Scientist: The target is a stress-response A/B barrel domain-containing protein from Mucorineae: MTKVIHIVIVKFKPEVTEEVKERVGSEIRALKDKIPEIISATAGKNFTDRSQGFEYGWVVEVKDKNGLSVYNDHPAHLEFVSKNKPLIADLLAFDYEV

The starting nanobody, numbered sequentially, is: QVQLVETGGGLVQAGGSLRLSCATSGFEEDIRFSGWYRQAPGKERELVASINRSEYEYYADSVKGRFTISRDNAKNTISLEMNSLKPDDTAVYYCNIISYRSFIDDNWGQGTQVTVSS

Predicted complex (target, then binder):
């Protein structure tokens, strides 16, 4: 049984404050309490200069590819994504199995 | 490439109703959700309502019970029925979508102005 690691990194729009960025991170971490398929969820600010301007990111671990699909379609996740879309200037998602 | 055209805005008295429409084109087959957003002068653009492909609906607390989102896939339109309008609903309204292939599509339309007078 392979686990899935879901990685997202973002650039926020220039007007987004540090307080709002941390709120976004808190919302991602809280998804673990709302979506049973999540094994772990972490979020944080980039602290190096190698990210090509991507400044914040999160890592969500789910049990398998089906769990990733359930996560992506879950109402709590869709609420998070739809609410925060206006804050995001750029995003990359990357998924792999372990 | 997604293109979005919002229509249906206008001037209305408090307590009145409007129906907004969003024509979509160039979208990916796997649209995950469609949403209506609004932006008042000096404020951030905020989510008002959204609907996913399973027809789960989300509403911001400020509009719950007054606004209804709907989607017509045959016509490629997303609608927002707005009832019991308040002056605080005054804003430019925008629609947008999220697909499975593109997490972020920063291709916003021009929006449609809604002005609610007291």
């Amino acid at each position: 049984m392979t686990k899935v690691i879901h990685i997202v990194i973002v650039k926020f729009k220039p007007e987004v404050t540090e307080e709002v960025k941390e709120r976004v991170g808190s919302e991602i971490r809280a998804l673990k309490d709302k979506i049973p398929e999540i094994i772990s969820a972490t979020a944080g600010k980039n602290f190096t200069d190698r990210s090509q301007g991507f400044e914040y990111g999160w890592v969500v671990e789910v049990k398998d590819k089906n769990g990733l699909s359930v996560y992506n379609d879950h109402p709590a996740h869709l609420e998070f994504v739809s609410k925060n879309k206006p804050l995001i200037a750029d995003l990359l998602a990357f998924d792999y199995e372990v | 490439q997604v293109q979005l055209v919002e229509t249906g805005g206008g001037l209305v008295q408090a307590g009145g109703s409007l129906r907004l429409s969003c024509a979509t084109s160039g979208f990916e087959e796997d649209i995950r959700f469609s949403g209506w957003y609004r932006q008042a002068p000096g404020k951030e653009r905020e989510l008002v309502a959204s609907i996913n492909r399973s027809e789960y609906e989300y509403y911001a607390d400020s509009v719950k019970g007054r606004f209804t989102i709907s989607r017509d896939n045959a016509k490629n339109t997303i609608s927002l029925e707005m009832n019991s309008l308040k002056p605080d609903d005054t804003a430019v309204y925008y629609c947008n979508i999220i697909s499975y292939r593109s997490f972020i599509d920063d291709n916003w339309g021009q929006g449609t102005q809604v002005t609610v007078s007291s």

Colleague: All structures and binding effects here are computational predictions, not measurements.

Scientist: Is the binder variant Y58S, N96Q, F103L a gain, a loss or neutral?

Colleague: A predicted loss. In the parent, CDR2 Tyr58 rests against target Glu79, while Asn96 and Phe103 in CDR3 meet target Lys85 and Leu91. The variant has no reliable pose, and no single edit can be blamed.

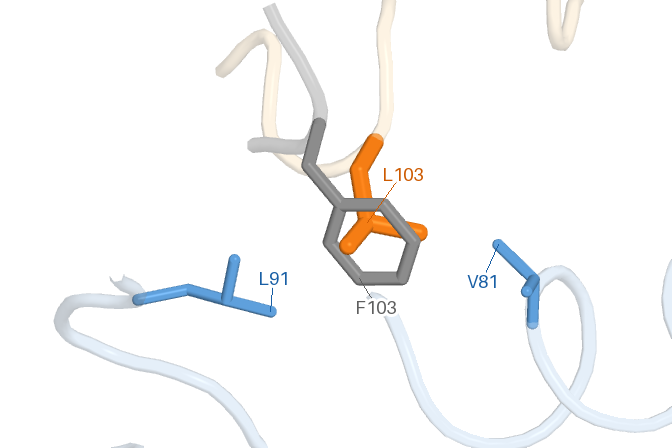
F103L near target Val81 and Leu91, with the old side chain gray, the new one orange and target residues blue. Each close-up shows one of several predicted models, with close polar atoms joined by dashes; the discussion ignores those that don't recur across predictions.

Scientist: In your view, do S50N and Y56I help or hurt binding?

Colleague: They hurt, by the prediction. In CDR2, Ser50 grazes target Ser82 and Tyr56 lies against target Pro75. The variant's placement is uncertain, so its contacts cannot explain why.

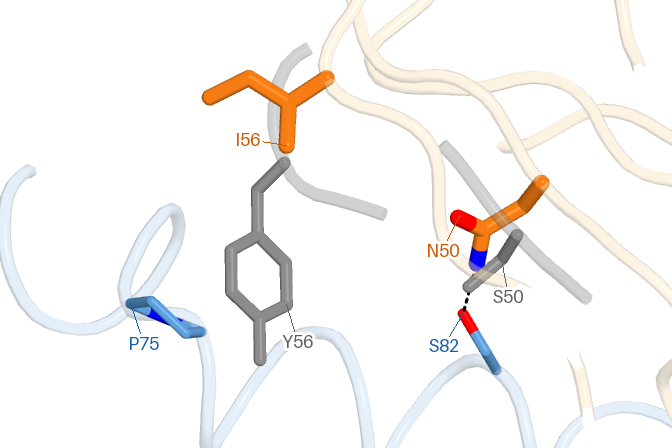
Y56I and S50N near target Pro75 and Ser82.

Scientist: Rate N52Q, N96W and D106W.

Colleague: Very harmful, as modelled, with no dependable pose. The parent's Asn52 touches target Leu78, and its Asp106 forms a salt bridge with target Lys13. Tryptophan cannot supply that charge, and two bulky rings may also crowd CDR3.

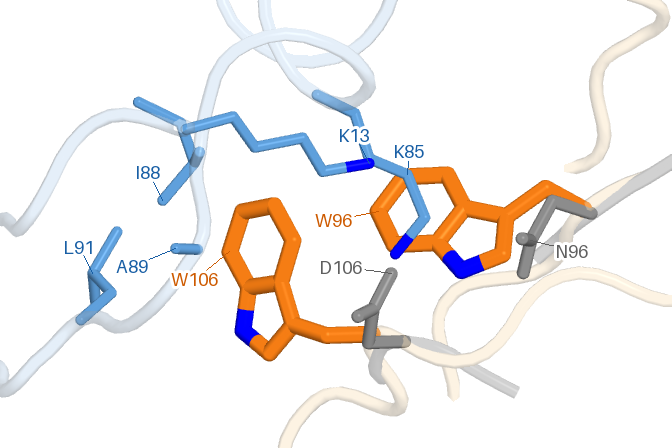
D106W and N96W, laid onto the parent's pose, near target Lys13, Lys85 and Leu91.

Scientist: Will the R32Y, N52Q variant bind worse?

Colleague: Yes, it is predicted to, and its docking is unresolved. The parent's CDR1 Arg32 leans on target Asn72. Glutamine may be too long beside target Leu78, but N52Q is not tested alone.

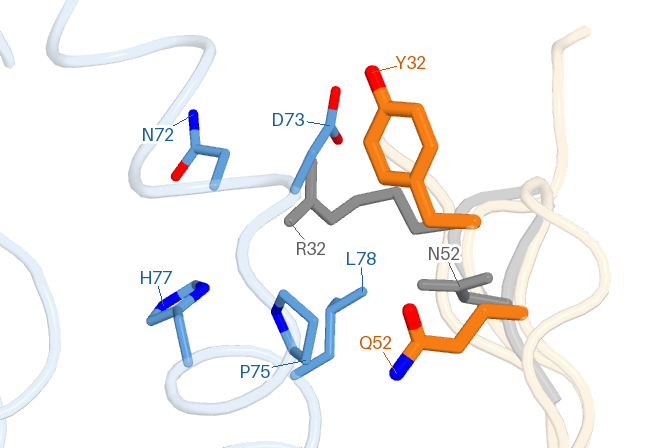
N52Q and R32Y near target Asn72, Asp73 and Leu78.

Scientist: How would you label R53Q with Y58T?

Colleague: A computed loss, with no trustworthy pose. Glutamine cannot keep the salt bridge from CDR2 Arg53 to target Asp73, and threonine offers target Glu79 less surface than tyrosine. Either could matter.

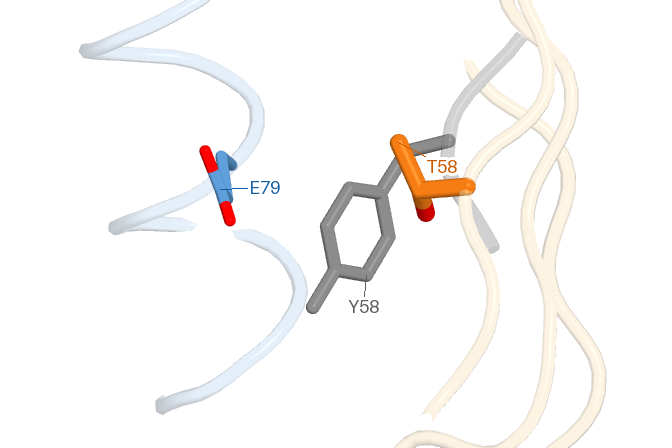
Y58T near target Glu79.

Scientist: Is Y56T with F103H a gain or a loss?

Colleague: Seemingly a gain in predicted binding, so this becomes the parent. Thr56 keeps target Pro75 and adds Leu78. His103 trades packing on target Leu91 for a hydrogen bond to Asp90, which phenylalanine's ring cannot make. Binder Trp108 picks up target Lys85, while binder Ile104 leaves target Ile88. The two edits share the credit.

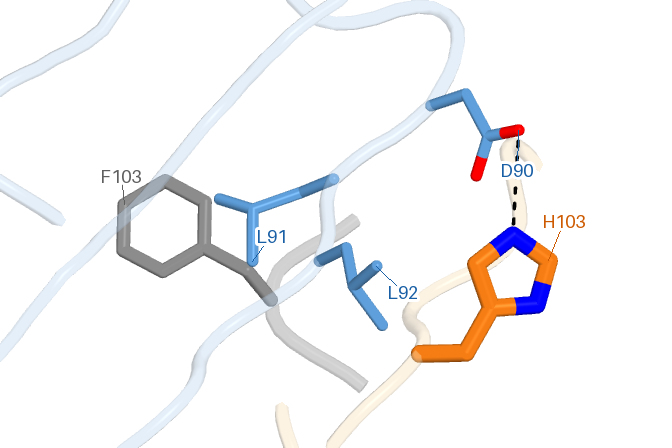
F103H near target Asp90, Leu91 and Leu92, with the old binder laid onto the new pose.

Scientist: How does S102Y rate?

Colleague: Neutral, by the prediction, so the parent stays. CDR3 Ser102 makes a backbone-to-backbone hydrogen bond with target Ala93, whereas tyrosine only brushes target Leu91. That bond appears dispensable.

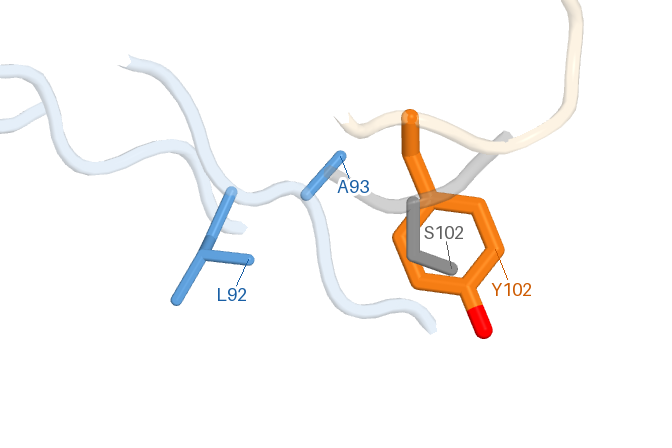
S102Y near target Leu92 and Ala93.

Scientist: Do N52D, Y58G and I104R weaken binding?

Colleague: Yes, greatly, in the model, leaving no clear pose. In this parent, Asn52 hydrogen-bonds to target Asp73's backbone, Tyr58 covers target Leu78, Glu79 and Lys83, and Ile104 packs and pairs backbones with target Leu91. Plausibly, aspartate is repelled by Asp73, glycine removes packing, and arginine suits a greasy contact poorly.

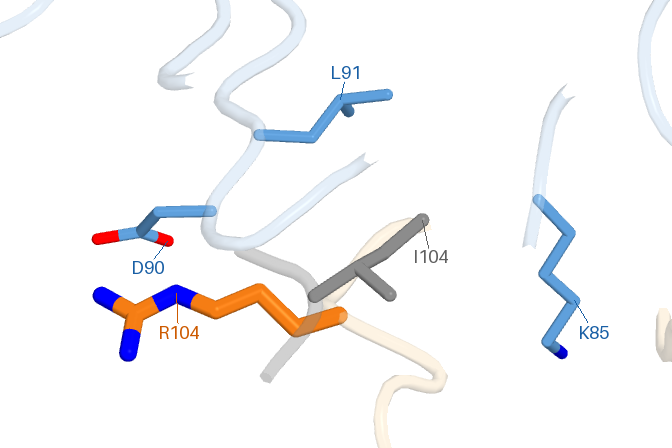
I104R near target Lys85, Asp90 and Leu91.

Scientist: Gain, loss or neutral for R32T, S54Y and Y58D?

Colleague: A large predicted loss, without a credible pose. Binder Arg32 has no stable contact by now, but CDR2 Ser54 hydrogen-bonds to target Asp73. Asp58 would put a negative charge beside target Glu79, one possible cause.

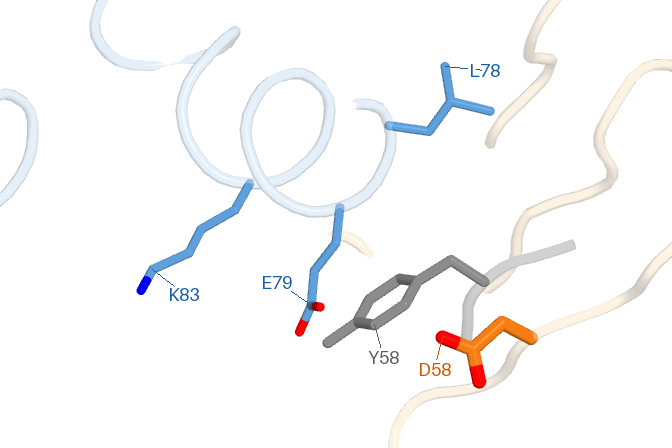
Y58D near target Leu78, Glu79 and Lys83.

Scientist: Which way do S54T, I98V and D105E take binding?

Colleague: Sharply down, in the prediction. In the parent, Ser54 bonds to target Asp73, CDR3 Ile98 presses on target Lys85, and Asp105 skims that lysine. These edits are conservative, yet the pose becomes uncertain, and the contacts do not explain so large a drop.

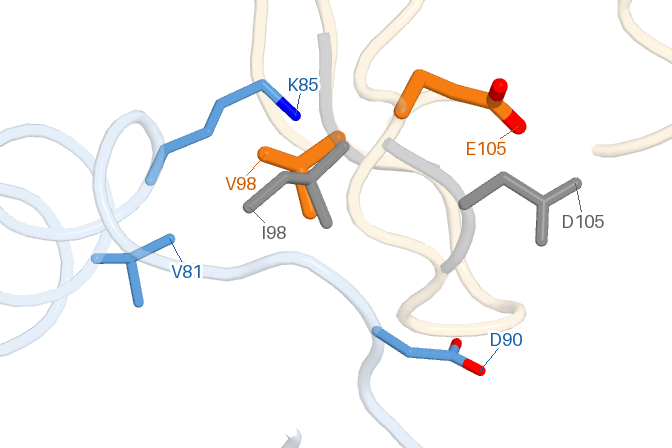
I98V and D105E near target Val81, Lys85 and Asp90.

Scientist: Rate S54K, E57I and Y58V, all in CDR2.

Colleague: Strongly beneficial, as computed, and all three carry forward. Lys54 packs against target Asp73 instead of hydrogen-bonding. Ile57, like the glutamate, hardly reaches target Leu78. Val58 keeps target Leu78 and Glu79 but gives up the packing and hydrogen bond with Lys83. Binder Asn96 now bonds to target Lys85 as Trp108 leaves it, and binder Ile104 regains target Ile88. A more positive loop may suit this helix's acidic residues, though no edit is isolated.

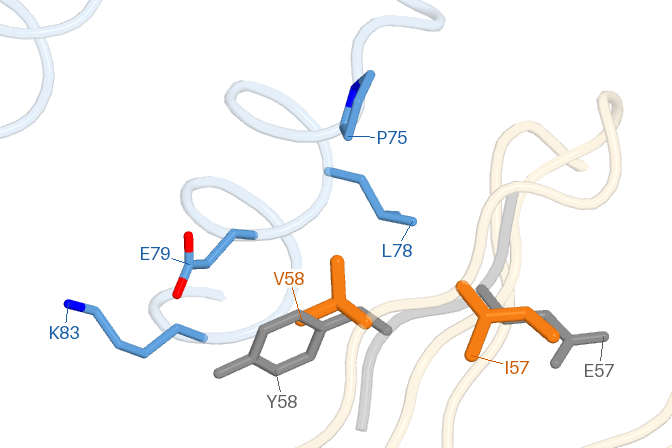
Y58V and E57I near target Leu78, Glu79 and Lys83.

Scientist: Is R32I, Y100L, R101G going to bind worse?

Colleague: No, better, the model says, making it the new parent. Arg32 and Tyr100 only skim the target near Asn72 and Asp73, Arg101 has no lasting contact, and none of the replacements holds one. Elsewhere, binder Ile104 and Asp106 gain backbone hydrogen bonds to target Leu91 and Ala89, while some packing on target Leu78, Lys83 and Ile88 goes. The benefit may be indirect, with CDR3 settling along the target's strand.

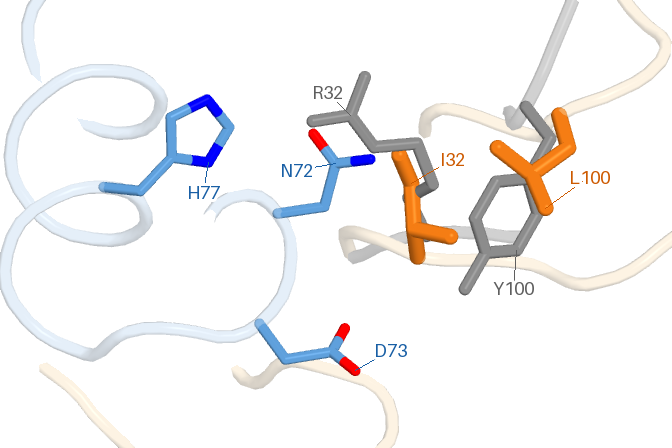
R32I and Y100L near target Asn72, Asp73 and His77.

Scientist: What label fits S50T, R53S and V58P?

Colleague: A large predicted loss. Thr50 lacks serine's hydrogen bond to target Ser82, Ser53 reduces the salt bridge with target Asp73 to a hydrogen bond, and Pro58 lets go of target Leu78 and Glu79. Binder Asn96 also loses its bond to target Lys85. Several anchors weaken together.

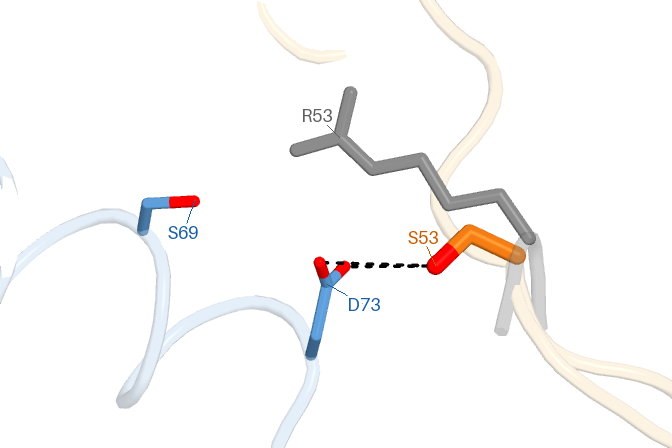
R53S near target Ser69 and Asp73.

Scientist: Do you expect a gain or a loss from K54F with D105W?

Colleague: A loss in modelled binding. Phe54 still touches target Asp73, without the complementary charge. Trp105 swaps a backbone hydrogen bond to target Lys85 for packing on Val81, Lys85, Ile88 and Leu91. But the pose shifts, and binder Phe33 leaves target Leu78 and Val81, so the new packing may come at the expense of the old.

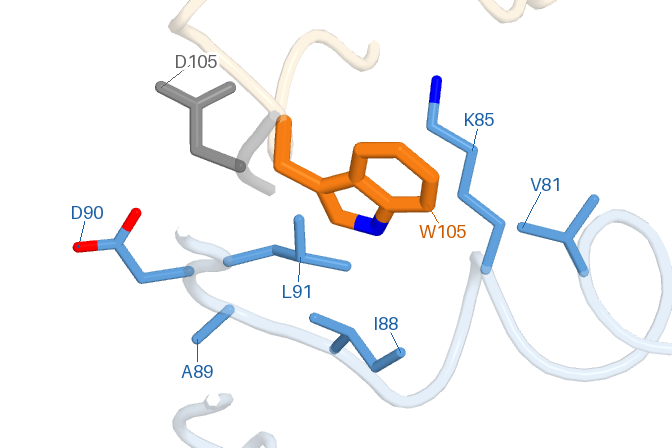
D105W near target Val81, Lys85, Ile88 and Leu91.

Scientist: How do you rate T56F?

Colleague: Beneficial, by the prediction, and it is kept. Threonine touches target Pro75 and Leu78, phenylalanine only Pro75. Aromatic rings often stack well on proline, but the contacts alone do not explain the gain.

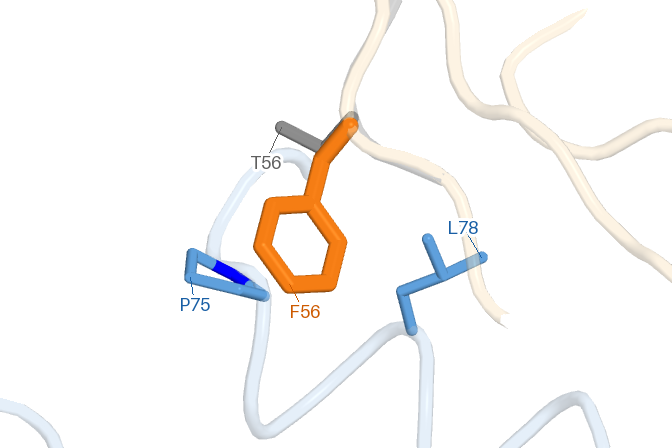
T56F near target Pro75 and Leu78.

Scientist: Will R53G with I104L bind worse?

Colleague: Yes, worse, as computed. Glycine forfeits the salt bridge and packing with target Asp73. Leu104 still meets target Leu91, but loses the backbone bond to it and the contact with target Lys85. Either could be responsible.

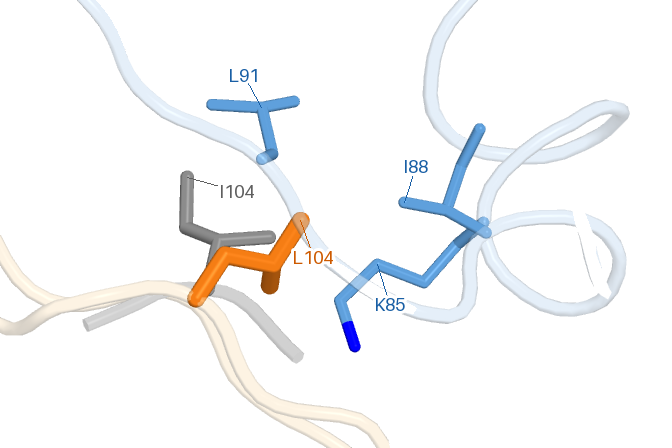
I104L near target Lys85, Ile88 and Leu91.

Scientist: Label F56Y for me.

Colleague: Neutral in the prediction, so Phe56 stays. Both rings sit on target Pro75, and the hydroxyl adds no contact.

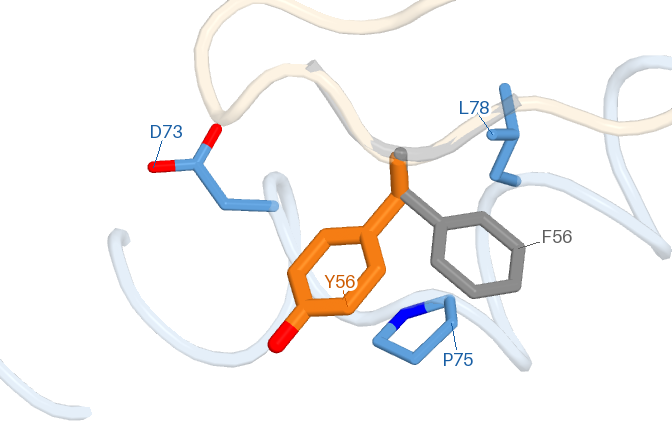
F56Y near target Asp73, Pro75 and Leu78.

Scientist: Is F56S a gain or a loss?

Colleague: Seemingly neither; predicted binding is a wash, and the parent stands. Even serine touches target Pro75. A ring therefore seems unnecessary, and stacking cannot by itself explain phenylalanine's advantage over threonine.

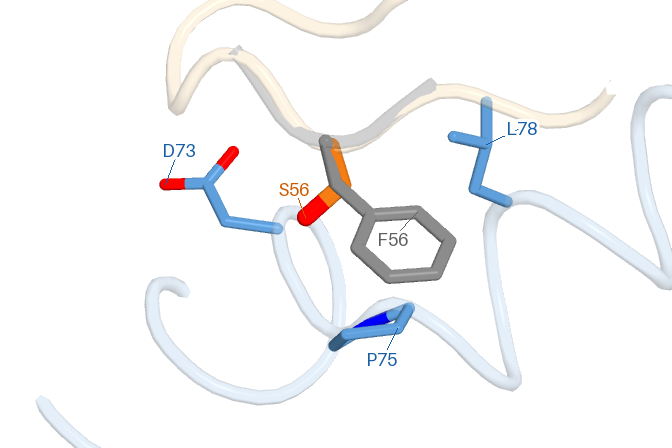
F56S near target Asp73, Pro75 and Leu78.

Scientist: And your rating for D106V?

Colleague: Very harmful to predicted binding. Asp106 packs on target Lys13 and Ala89, with a salt bridge to the first and a backbone bond to the second. Valine ends up against target Val81, Ser82 and Lys85 in a different pose. This lone edit suggests that the aspartate helps hold CDR3 in register.

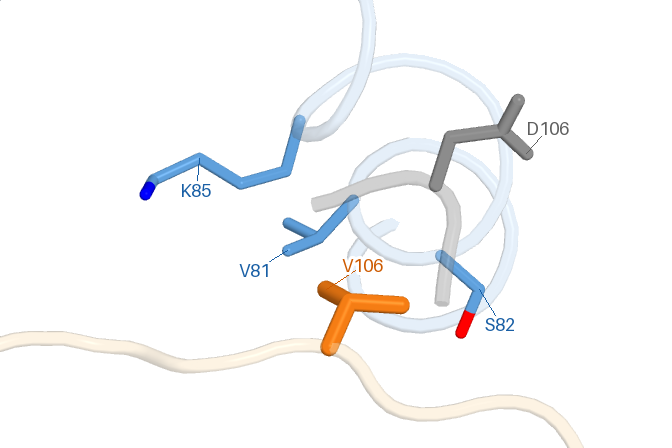
D106V near target Val81, Ser82 and Lys85, with the old binder laid onto the new pose.

Scientist: Which design comes out best overall?

Colleague: The one carrying R32I, S54K, Y56F, E57I, Y58V, Y100L, R101G and F103H. It is predicted to bind far better than the start, with a confidently modelled interface: QVQLVETGGGLVQAGGSLRLSCATSGFEEDIIFSGWYRQAPGKERELVASINRKEFIVYADSVKGRFTISRDNAKNTISLEMNSLKPDDTAVYYCNIISLGSHIDDNWGQGTQVTVSS

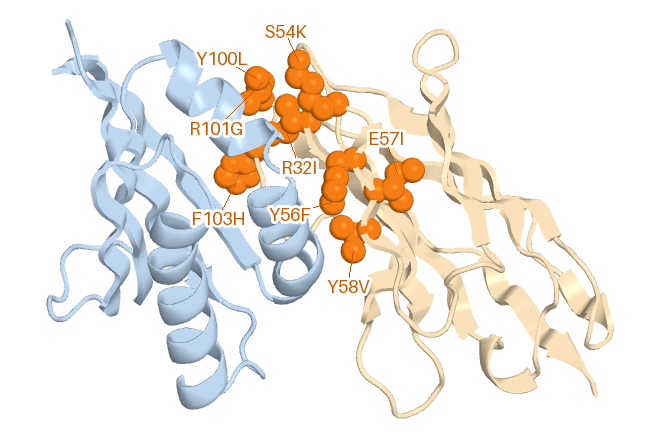
The final complex, with the target pale blue, the binder pale orange and side chains that differ from the start as orange spheres.

Scientist: So what does this target want from a binder?

Colleague: The predictions favor gripping both its helical surface and the nearby strand. On the helical side, they favor positive Arg53 and Lys54 at target Asp73, small polar Asn52 and Ser50 bonding to target Asp73's backbone and Ser82, and compact, nonpolar Val58 against target Leu78 and Glu79. Binder Phe33 covers target Leu78, Val81 and Ser82, framework Tyr37 and Trp108 meet target Pro86, and binder Asn96 and Ile98 hold target Lys85. Those supporting positions are not tested singly.

Along the strand, they favor His103 bonding to target Asp90, hydrophobic Ile104 pairing with target Leu91 and, most clearly, acidic Asp106 at target Lys13. Binder position 56 accepts phenylalanine, tyrosine or serine about equally.

They disfavor removing the charge at binder position 106. Less certainly, since these edits come in groups, they disfavor losing Arg53, placing acids near target Asp73 or Glu79, glycine or proline at binder position 58, and tryptophan at binder positions 96 and 105.